# Redesigning a minibinder against an ABC transporter substrate-binding protein

The target is an ABC transporter substrate-binding protein from Budviciaceae.

Target sequence: MNKRLLMLFITLIFSISTVYAGEWPKEVTDVLGNKVVLKQKPKRVILASGYSFVALTFVEENPTDILVGWGSELKKLDVETYNLYLKTFPKLADLKVIGSGSGDELSTETILSLSPDLVIFEGWQAQRSQNLIALLNKSGIPVAFIDFYQSPLENTVPSIRVLGQLLDKEQKAEELISFYQTHMDKLTSRLNDPRIQSPSVLLHAYPGVWDCCWSSGSGGIGEYISLFKGLNVGAEKFPTANGGTLSLEYLIQKSPQVYIATGHSAVDPHKALPLGTSVDMAISQRQLKVLVEQKGINTFDAVKQGRVHGFWNYFSGSPFNIVGAEVMAKWLQPEVYQDIDPQKTMDELNQHFLPVTLTGTYWLTLQR

Starting binder: SVDDMTIYELAKEFQENMKKFEALGLNIKTPEGRALFDRNLKLAYVLSQDPGLEGLVEQFLDAVKKAN

Computed backbone of the complex, before any changes:
Amino acid sequence: MNKRLLMLFITLIFSISTVYAGEWPKEVTDVLGNKVVLKQKPKRVILASGYSFVALTFVEENPTDILVGWGSELKKLDVETYNLYLKTFPKLADLKVIGSGSGDELSTETILSLSPDLVIFEGWQAQRSQNLIALLNKSGIPVAFIDFYQSPLENTVPSIRVLGQLLDKEQKAEELISFYQTHMDKLTSRLNDPRIQSPSVLLHAYPGVWDCCWSSGSGGIGEYISLFKGLNVGAEKFPTANGGTLSLEYLIQKSPQVYIATGHSAVDPHKALPLGTSVDMAISQRQLKVLVEQKGINTFDAVKQGRVHGFWNYFSGSPFNIVGAEVMAKWLQPEVYQDIDPQKTMDELNQHFLPVTLTGTYWLTLQR
Amino acid sequence: SVDDMTIYELAKEFQENMKKFEALGLNIKTPEGRALFDRNLKLAYVLSQDPGLEGLVEQFLDAVKKAN
Repeated sequence: MNKRLLMLFITLIFSISTVYAGEWPKEVTDVLGNKVVLKQKPKRVILASGYSFVALTFVEENPTDILVGWGSELKKLDVETYNLYLKTFPKLADLKVIGSGSGDELSTETILSLSPDLVIFEGWQAQRSQNLIALLNKSGIPVAFIDFYQSPLENTVPSIRVLGQLLDKEQKAEELISFYQTHMDKLTSRLNDPRIQSPSVLLHAYPGVWDCCWSSGSGGIGEYISLFKGLNVGAEKFPTANGGTLSLEYLIQKSPQVYIATGHSAVDPHKALPLGTSVDMAISQRQLKVLVEQKGINTFDAVKQGRVHGFWNYFSGSPFNIVGAEVMAKWLQPEVYQDIDPQKTMDELNQHFLPVTLTGTYWLTLQR
Repeated sequence: SVDDMTIYELAKEFQENMKKFEALGLNIKTPEGRALFDRNLKLAYVLSQDPGLEGLVEQFLDAVKKAN
């Protein structure tokens, strides 16, 4: 390529970037393919799910300046992360709760009373909230979708980009995307390594909350198992459903080579696996040990070989899922990914992309 | 209201209802069986929104379909 063509190409890229920054009205295509027209920079934003809050703060460092309402999920189900953000943003205590995205219904009356100029939904809410979404559209209120949960491999980068476009934070969004893609490429570039194995994996969802044993399927967190060449026992048994109940007898016969239990901080620390913000590693280690010492589970090849892990359930709710991907890569292919450092990746996300610092126990390997 | 319940409370109620419903043969043709079906379908939709539990609704509906 001659120098004139390179200079024209560089100039064109720069010109395109400057044309889109701060220009209104703006059209944004969301992760469901909807054309979202914003007449001006949003100043009154509702999060239809409280789980979207952490993801939003990766691109919006002053969330309380623009948020007028949210779903209750963060406060109810990840209270330690909520309390961490509350210390930096005390106005979160006054943010209007519009219901629960996962609950009976969102309050249409409350949402309309807040006079929002943008409502952000997660993709999984589309069917359950279809009447509310139709009403918001008819009322001329912009609605946009993001997805970090259902299809994180496909939709994480587009969701970060959509958030950047919606909130006039395109440069910060593209910096985060570049970081995310650099780390993901380091993982995916090694998938043809001749040392790659195909371990059988049980992704045991919420042990101690469900009777034994719910196995997660191929979607969501399960996408990382398939990506890193694991053989997901739940996906094998339930190829069309995204998980299901496996009997302990079936699992004893399968004898998974890797055991991964999920949890979060709101679980009973004497019955289940606590994981997440402010969770003490000693508590997570104790509970993971109790779980795998149970009769039947203690016979798994995973337990005999020390391939027993805990995985924070809410990695899939935000760009933190890159840390989850790195952890999965190391657990499933330890010889290939020895140099990958998920703690460093999480530290860099905390330092460069978040207005707070999340600390706690988000993953572990059972100590012998 | 399900909006006021933790995931632990939701899962506990679902599983307790399933024991009652299974004792009825998962039969939706009676008022009691229909009430358990309707309540647990709602609980399953709420629970299925948590990562890792996405298959709960389909598993529940398949079990009821096979029994009826």

All structures and binding changes here are computed predictions, not measurements.

## Step 1: L53Y

The binder's Leu53, in the loop between helices 2 and 3, rests against target Tyr206 and Trp214. L53Y probably impairs binding, so the starting sequence remains the working design. The variant has no reliable pose to explain why. One possibility is that tyrosine's hydroxyl finds no partner among these aromatic rings.

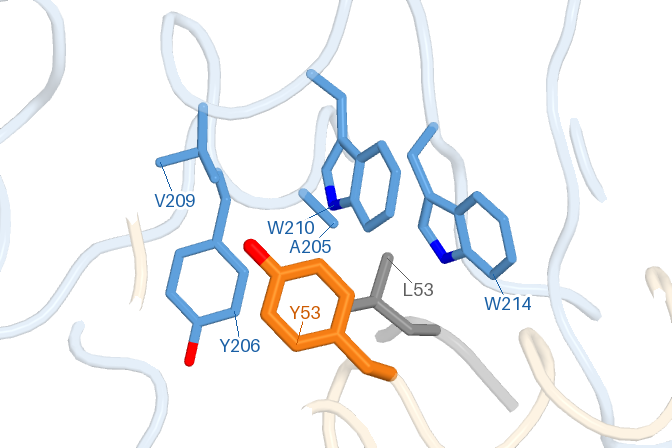
L53Y, with the old side chain gray, the new one orange, and target residues including Tyr206, Trp210 and Trp214 blue. Only one of the repeated predictions is pictured each time, with dashes for its possible hydrogen bonds; the text counts only contacts that most of the models share.

## Step 2: L47F+Q49Y

On binder helix 2, Leu47 touches target Trp210, and Gln49 touches target Ser102 and Trp124. Versus the working design, L47F+Q49Y is predicted to bind better, and both replacements carry forward.

Phe47 stays on target Trp210, and Tyr49 on target Trp124. Each tryptophan now meets an aromatic ring, which plausibly offers a broader packing surface, although the two contributions cannot be separated.

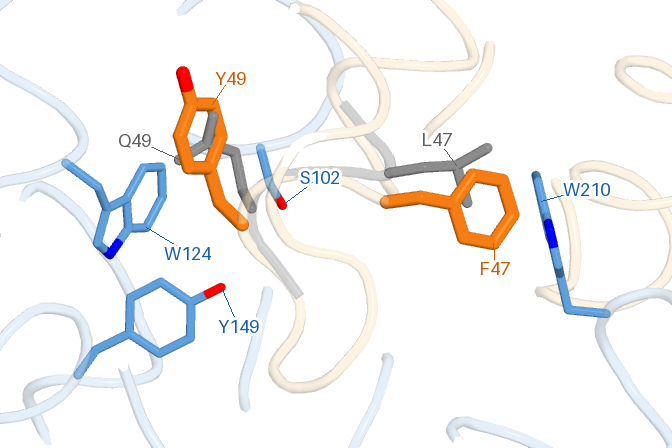
L47F+Q49Y beside target Ser102, Trp124, Tyr149 and Trp210.

## Step 3: S48W+G52Y

Binder Ser48, in helix 2, and Gly52, in the following loop, make backbone hydrogen bonds to target Tyr149 and Trp214, respectively. The predicted change for S48W+G52Y is a decrease in binding, and the pair is dropped.

Trp48 reaches target Trp124 and Arg128, while Tyr52 settles among target residues including Leu203, Ile221 and Asn313. However, binder Lys42 loses its salt bridge to target Asp104, and binder Ile7 and Pro51 lose some packing. The large rings may gain their contacts by disturbing the fit elsewhere.

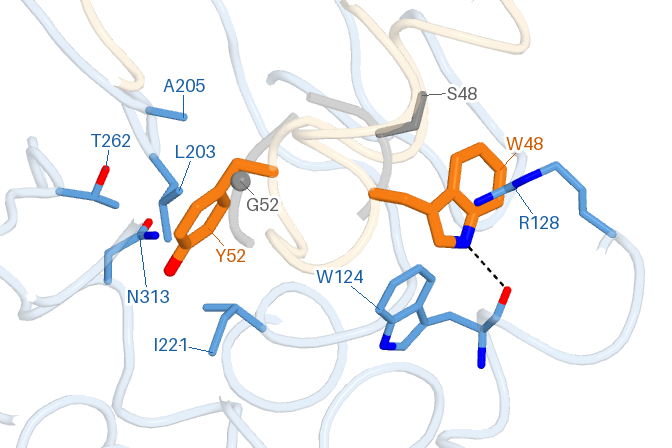
S48W+G52Y among target Trp124, Arg128, Leu203, Ile221 and Asn313.

## Step 4: I7V+Y8R

On binder helix 1, Ile7 contacts target Tyr206 and Val209. Its neighbour Tyr8 lies against target Val209, Val267, Asp268 and Lys271, with a hydrogen bond to the Asp268 backbone. The computed consequence of I7V+Y8R is greatly weakened binding, and neither is kept.

No dependable pose emerges. Valine may reach less well, or arginine may be repelled by target Lys271, but both explanations are guesses.

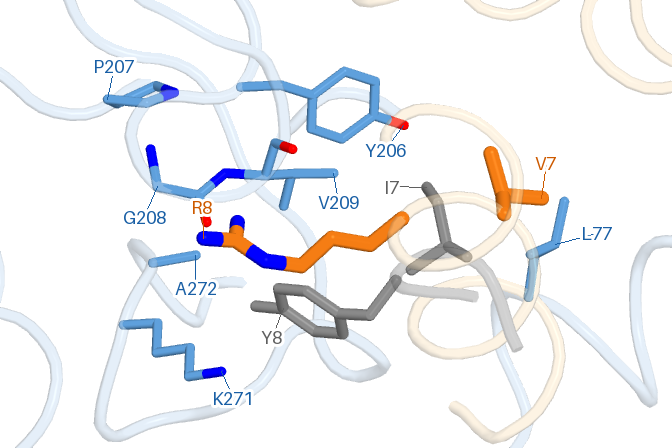
I7V+Y8R laid onto the earlier pose, near target Tyr206, Val209 and Lys271.

## Step 5: D3E+P51M

Asp3, in the binder's opening loop, hydrogen-bonds to target Lys76, Ser100 and Asp104. Pro51, ending binder helix 2, touches target Tyr149, Asn313, Tyr314 and Ser316. D3E+P51M probably impairs binding, so the working design stands.

Glu3 only grazes the target, binder Ser1 and Val2 lose contacts, and Met51 moves to target Tyr206. The longer acid may disrupt the opening loop's hydrogen bonds, though the shift at position 51 could also contribute.

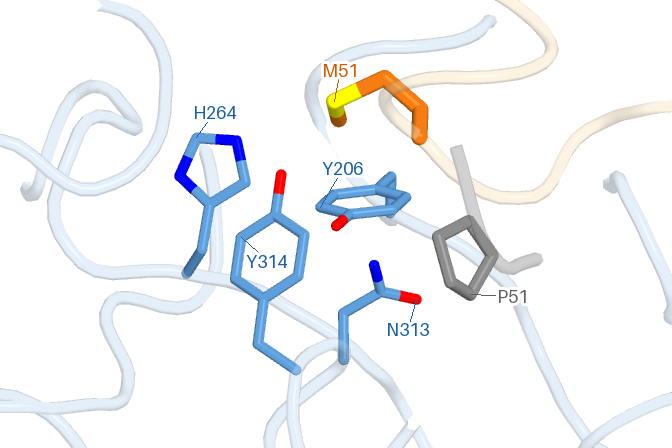
P51M near target Tyr206, His264, Asn313 and Tyr314, with the old binder laid onto the new pose.

## Step 6: D50S

Asp50, on binder helix 2, leans on target Tyr206 and hydrogen-bonds to both it and target Tyr314. Versus the working design, D50S is predicted to bind far worse and is discarded. The variant cannot be placed with confidence. Serine is shorter and uncharged, so it may be unable to sustain those bonds.

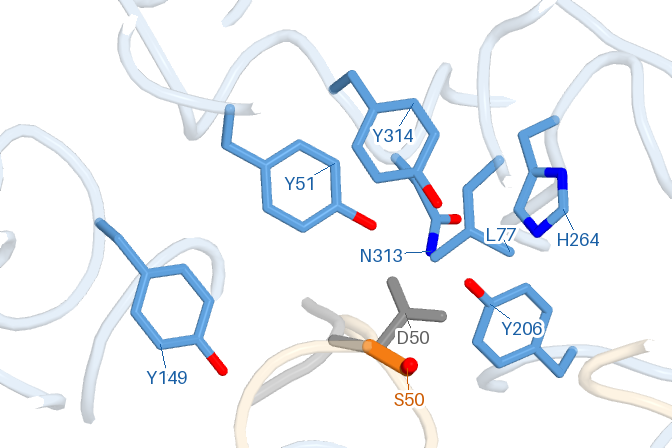
D50S laid onto the earlier pose, near target Tyr206, Asn313 and Tyr314.

## Step 7: I7L+F47W

Binder Ile7 sits against target Tyr206 and Val209, and binder Phe47 against target Trp210. For I7L+F47W, modelled binding decreases, and the pair is set aside.

Leu7 now touches target Leu77, Tyr206 and His264, while Trp47 spreads over target Tyr206, Val209 and Trp210. Binder Ser1 and Val2 again lose contacts. As in step 3, richer local packing may come at the expense of the wider fit.

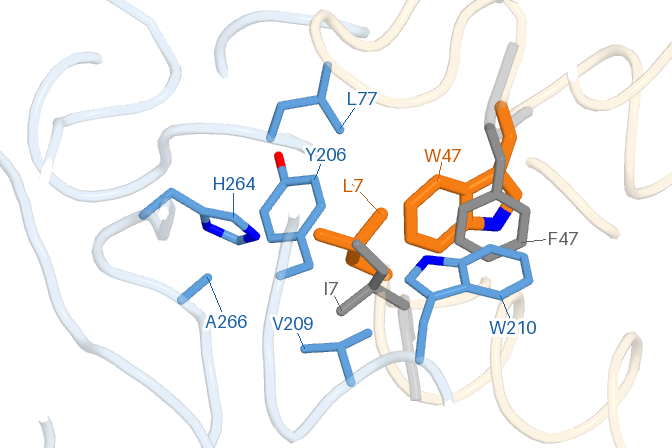
I7L+F47W with target Leu77, Tyr206, Val209, Trp210 and His264.

## Step 8: M5L+Y8H

Met5, in the binder's opening loop, makes a backbone hydrogen bond to target Lys76. Binder Tyr8 covers the patch around target Val209 and Asp268. The expected consequence of M5L+Y8H is much weaker binding, so both are dropped.

With no trustworthy pose, contacts cannot explain the loss or assign it to either replacement.

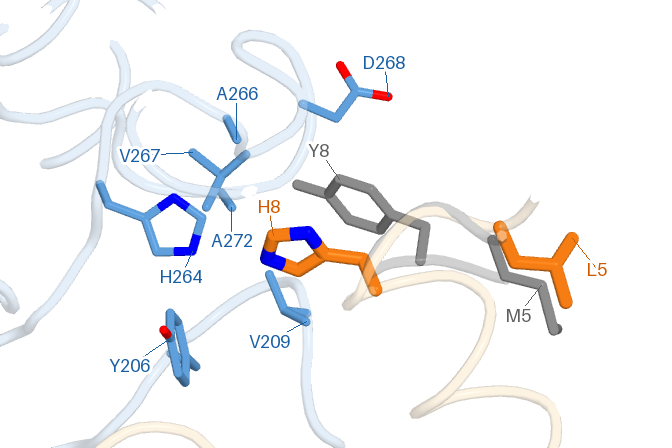
M5L+Y8H laid onto the earlier pose, near target Tyr206, Val209 and Asp268.

## Step 9: S1H+Y8N

Ser1, at the binder's tip, hydrogen-bonds to target Asp104, and binder Tyr8 to the backbone of target Asp268. S1H+Y8N probably impairs binding severely, and the working design is unchanged.

The pose is again uncertain. It is tempting to blame the removal of Tyr8, but each replacement there so far has come with a second change.

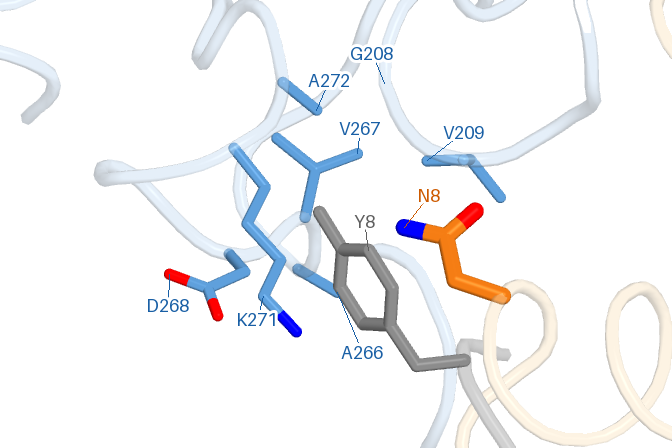
Y8N laid onto the earlier pose, near target Val209, Asp268 and Lys271.

## Step 10: D50E

This replacement keeps the charge of binder Asp50, the partner of target Tyr206 and Tyr314, while adding one carbon. Versus the working design, D50E is predicted to bind far worse, so aspartate stays.

No convincing pose is available. Since both serine and glutamate fare badly on their own, the site seems to need a carboxylate at a particular distance from the backbone.

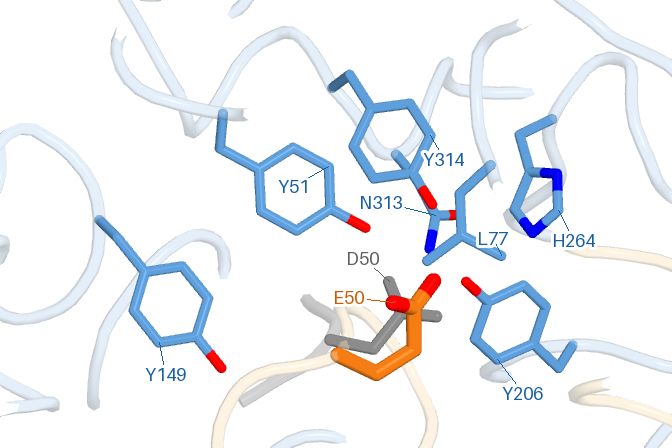
D50E laid onto the earlier pose, near target Tyr206, His264 and Tyr314.

## Step 11: L10D+E58L

Leu10 on binder helix 1 only brushes target Lys76, and Glu58 on binder helix 3 hardly reaches target Asn242. The predicted change for L10D+E58L is a large decrease in binding, and neither carries forward.

Such faint contacts do not explain the result, and the variant has no settled pose. Aspartate is a poor helix former, so putting it in place of leucine may unsettle the binder's own fold.

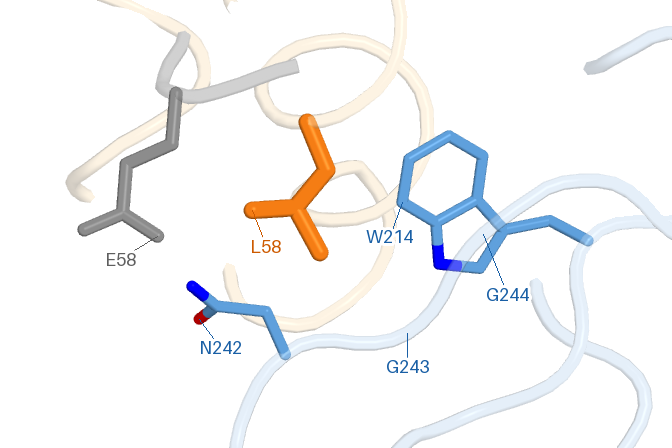
E58L laid onto the earlier pose, near target Trp214, Asn242 and Gly243.

## Step 12: P51Y

Binder Pro51 nestles against target Tyr149, Asn313, Tyr314 and Ser316. The computed consequence of P51Y is greatly strengthened binding, and it joins the working design.

Tyr51 occupies a different site, among target Leu77, Tyr206, Val209, Trp210 and His264, and its backbone hydrogen-bonds to Trp210. Binder Asp3 gains a salt bridge to target Lys76, while binder Ala11 and Phe14 leave target Trp210.

This replacement comes alone, so the credit is its own. Removing proline probably frees the backbone, letting a broad ring fill a largely aromatic and nonpolar pocket. Methionine in step 5 reached only Tyr206 of this pocket, though it was paired with D3E.

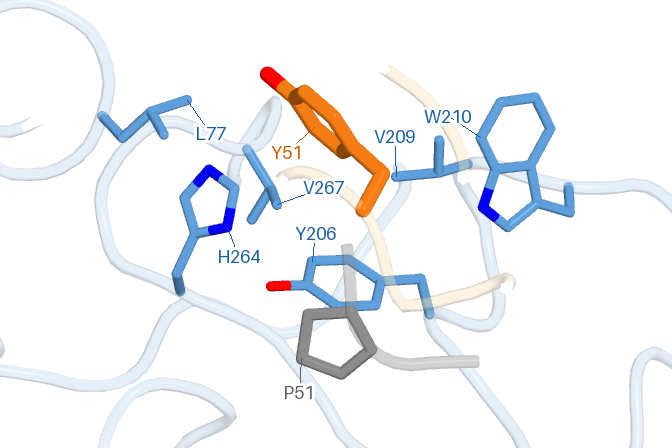
P51Y among target Leu77, Tyr206, Trp210 and His264, with the old binder laid onto the new pose.

## Step 13: Y51F+E54D

Binder Tyr51 fills the pocket just described, and Glu54, in the following loop, touches target Tyr149. Y51F+E54D probably makes little difference to binding and is not adopted.

Phe51 retains the tyrosine's contacts, suggesting that the ring matters more than the hydroxyl. Asp54 hydrogen-bonds to target Tyr149 and, through its backbone, to target Trp214 and Gly243. Such bonds often just replace bonds to water, which may be why no gain appears.

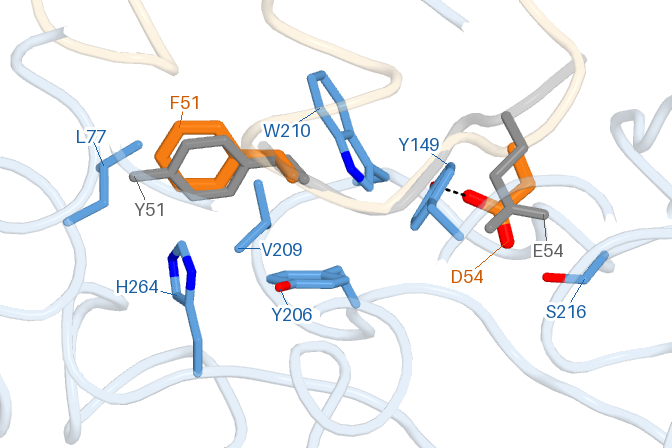
Y51F+E54D with target Leu77, Tyr149, Tyr206, Trp210 and His264.

## Step 14: F14Y

Phe14, on binder helix 1, has no consistent target contact at this point. Versus the working design, F14Y is expected to bind about equally well, and phenylalanine stays. Tyr14 makes no lasting contact either, so its hydroxyl presumably has little to act on.

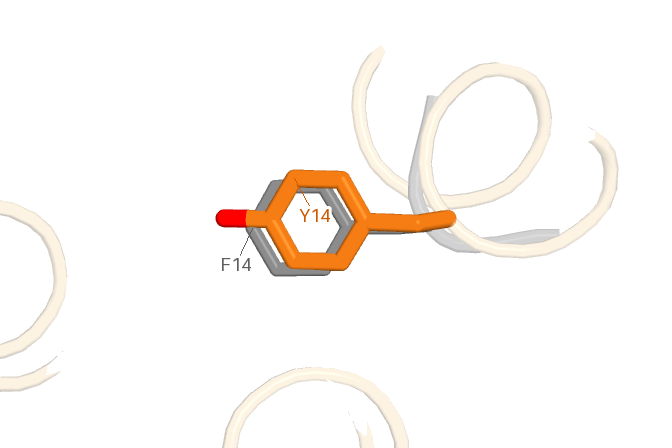
F14Y, with no target residue close enough to be drawn.

## Step 15: L53F+E54M

In the binder's loop, Leu53 now rests on target Trp210 and Trp214, and Glu54 on target Tyr149. For L53F+E54M, predicted binding increases, and both enter the working design.

Phe53 keeps both tryptophans and adds target Ala205 and Tyr206. Met54 extends along target Tyr149, Gln150, Gly219, Gly220 and Asn242. Binder Lys42 also regains its salt bridge to target Asp104.

Fuller nonpolar packing is the likely reason, though neither replacement is tested alone. The contrast with L53Y could reflect the hydroxyl, but the surrounding design has also changed since step 1.

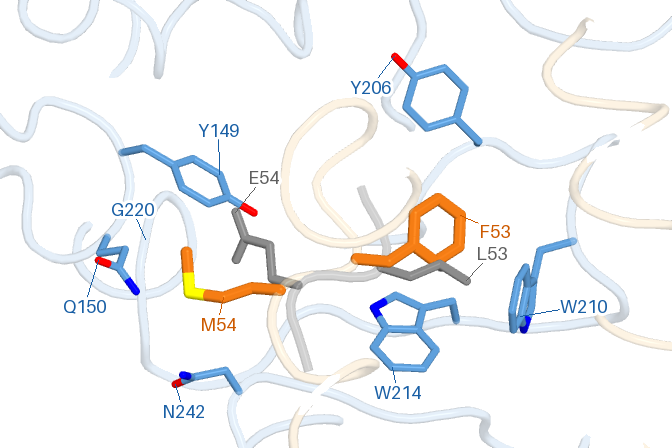
L53F+E54M with target Tyr149, Gln150, Tyr206, Trp210, Trp214 and Asn242.

## Step 16: Y8G

Binder Tyr8 still contacts target Val209, Asp268 and Lys271, and glycine removes its side chain entirely. The modelled consequence of Y8G is roughly preserved binding, and the working design keeps tyrosine.

Gly8 merely skims target Val209, so the ring's contacts appear dispensable here. The losses in steps 4, 8 and 9 may stem from the accompanying replacements, from the particular side chains introduced, or from the earlier design relying more on Tyr8.

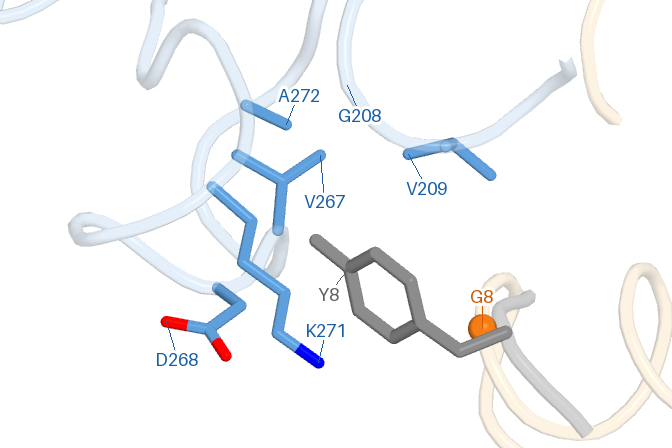
Y8G beside target Val209, Val267, Asp268 and Lys271.

## Step 17: Y51H+F53L

Binder Tyr51 lies against target Leu77, Tyr206 and His264, and binder Phe53 against target Ala205, Tyr206, Trp210 and Trp214. Versus the working design, Y51H+F53L is predicted to bind far worse and is rejected.

His51 hydrogen-bonds to target His264 but lacks the tyrosine's packing, while Leu53 no longer reaches target Ala205. The polar bond apparently cannot repay the nonpolar contact lost across the two positions.

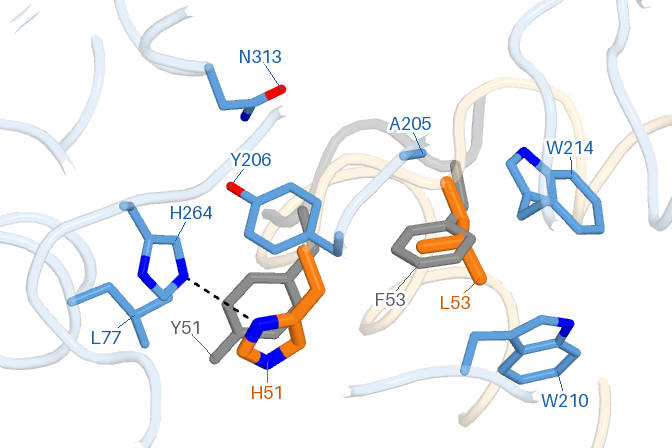
Y51H+F53L among target Leu77, Ala205, Tyr206, Trp214 and His264.

## The final design

The best design is that of step 15. It carries L47F+Q49Y+P51Y+L53F+E54M, has a confidently modelled interface, and is predicted to bind far better than the start.

Final binder: SVDDMTIYELAKEFQENMKKFEALGLNIKTPEGRALFDRNLKLAYVFSYDYGFMGLVEQFLDAVKKAN

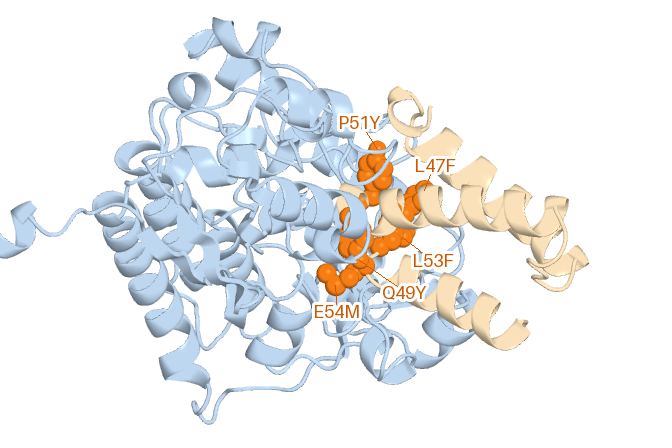
The final complex, with the target pale blue, the binder pale orange, and side chains that differ from the start as orange spheres.

## What this target wants from a binder

The predictions favor aromatic and nonpolar side chains at the end of binder helix 2 and in the following loop. The clearest case is position 51, where tyrosine, or apparently phenylalanine, fits against target Leu77, Tyr206 and His264. Supported only as pairs are Phe47 and Tyr49, on target Trp210 and Trp124, and Phe53 and Met54, around target Trp214 and Tyr149.

They also favor keeping aspartate at binder position 50, which in the final model forms a salt bridge with target Lys76 and a hydrogen bond with target Ser102. Binder Asp3, Ile7 and Leu10 are worth retaining, on weaker evidence from paired replacements. In the later designs, position 8 tolerates glycine and position 14 tolerates tyrosine.

The predictions argue against shortening or lengthening Asp50, placing bulky rings at both 48 and 52, combining Leu7 with Trp47, and shrinking 51 and 53 together. Tyrosine at 53 is also disfavored, at least in the starting design. Added bulk seems to help when it fills the target's aromatic surface while leaving the binder's polar contacts around target Asp104 in place.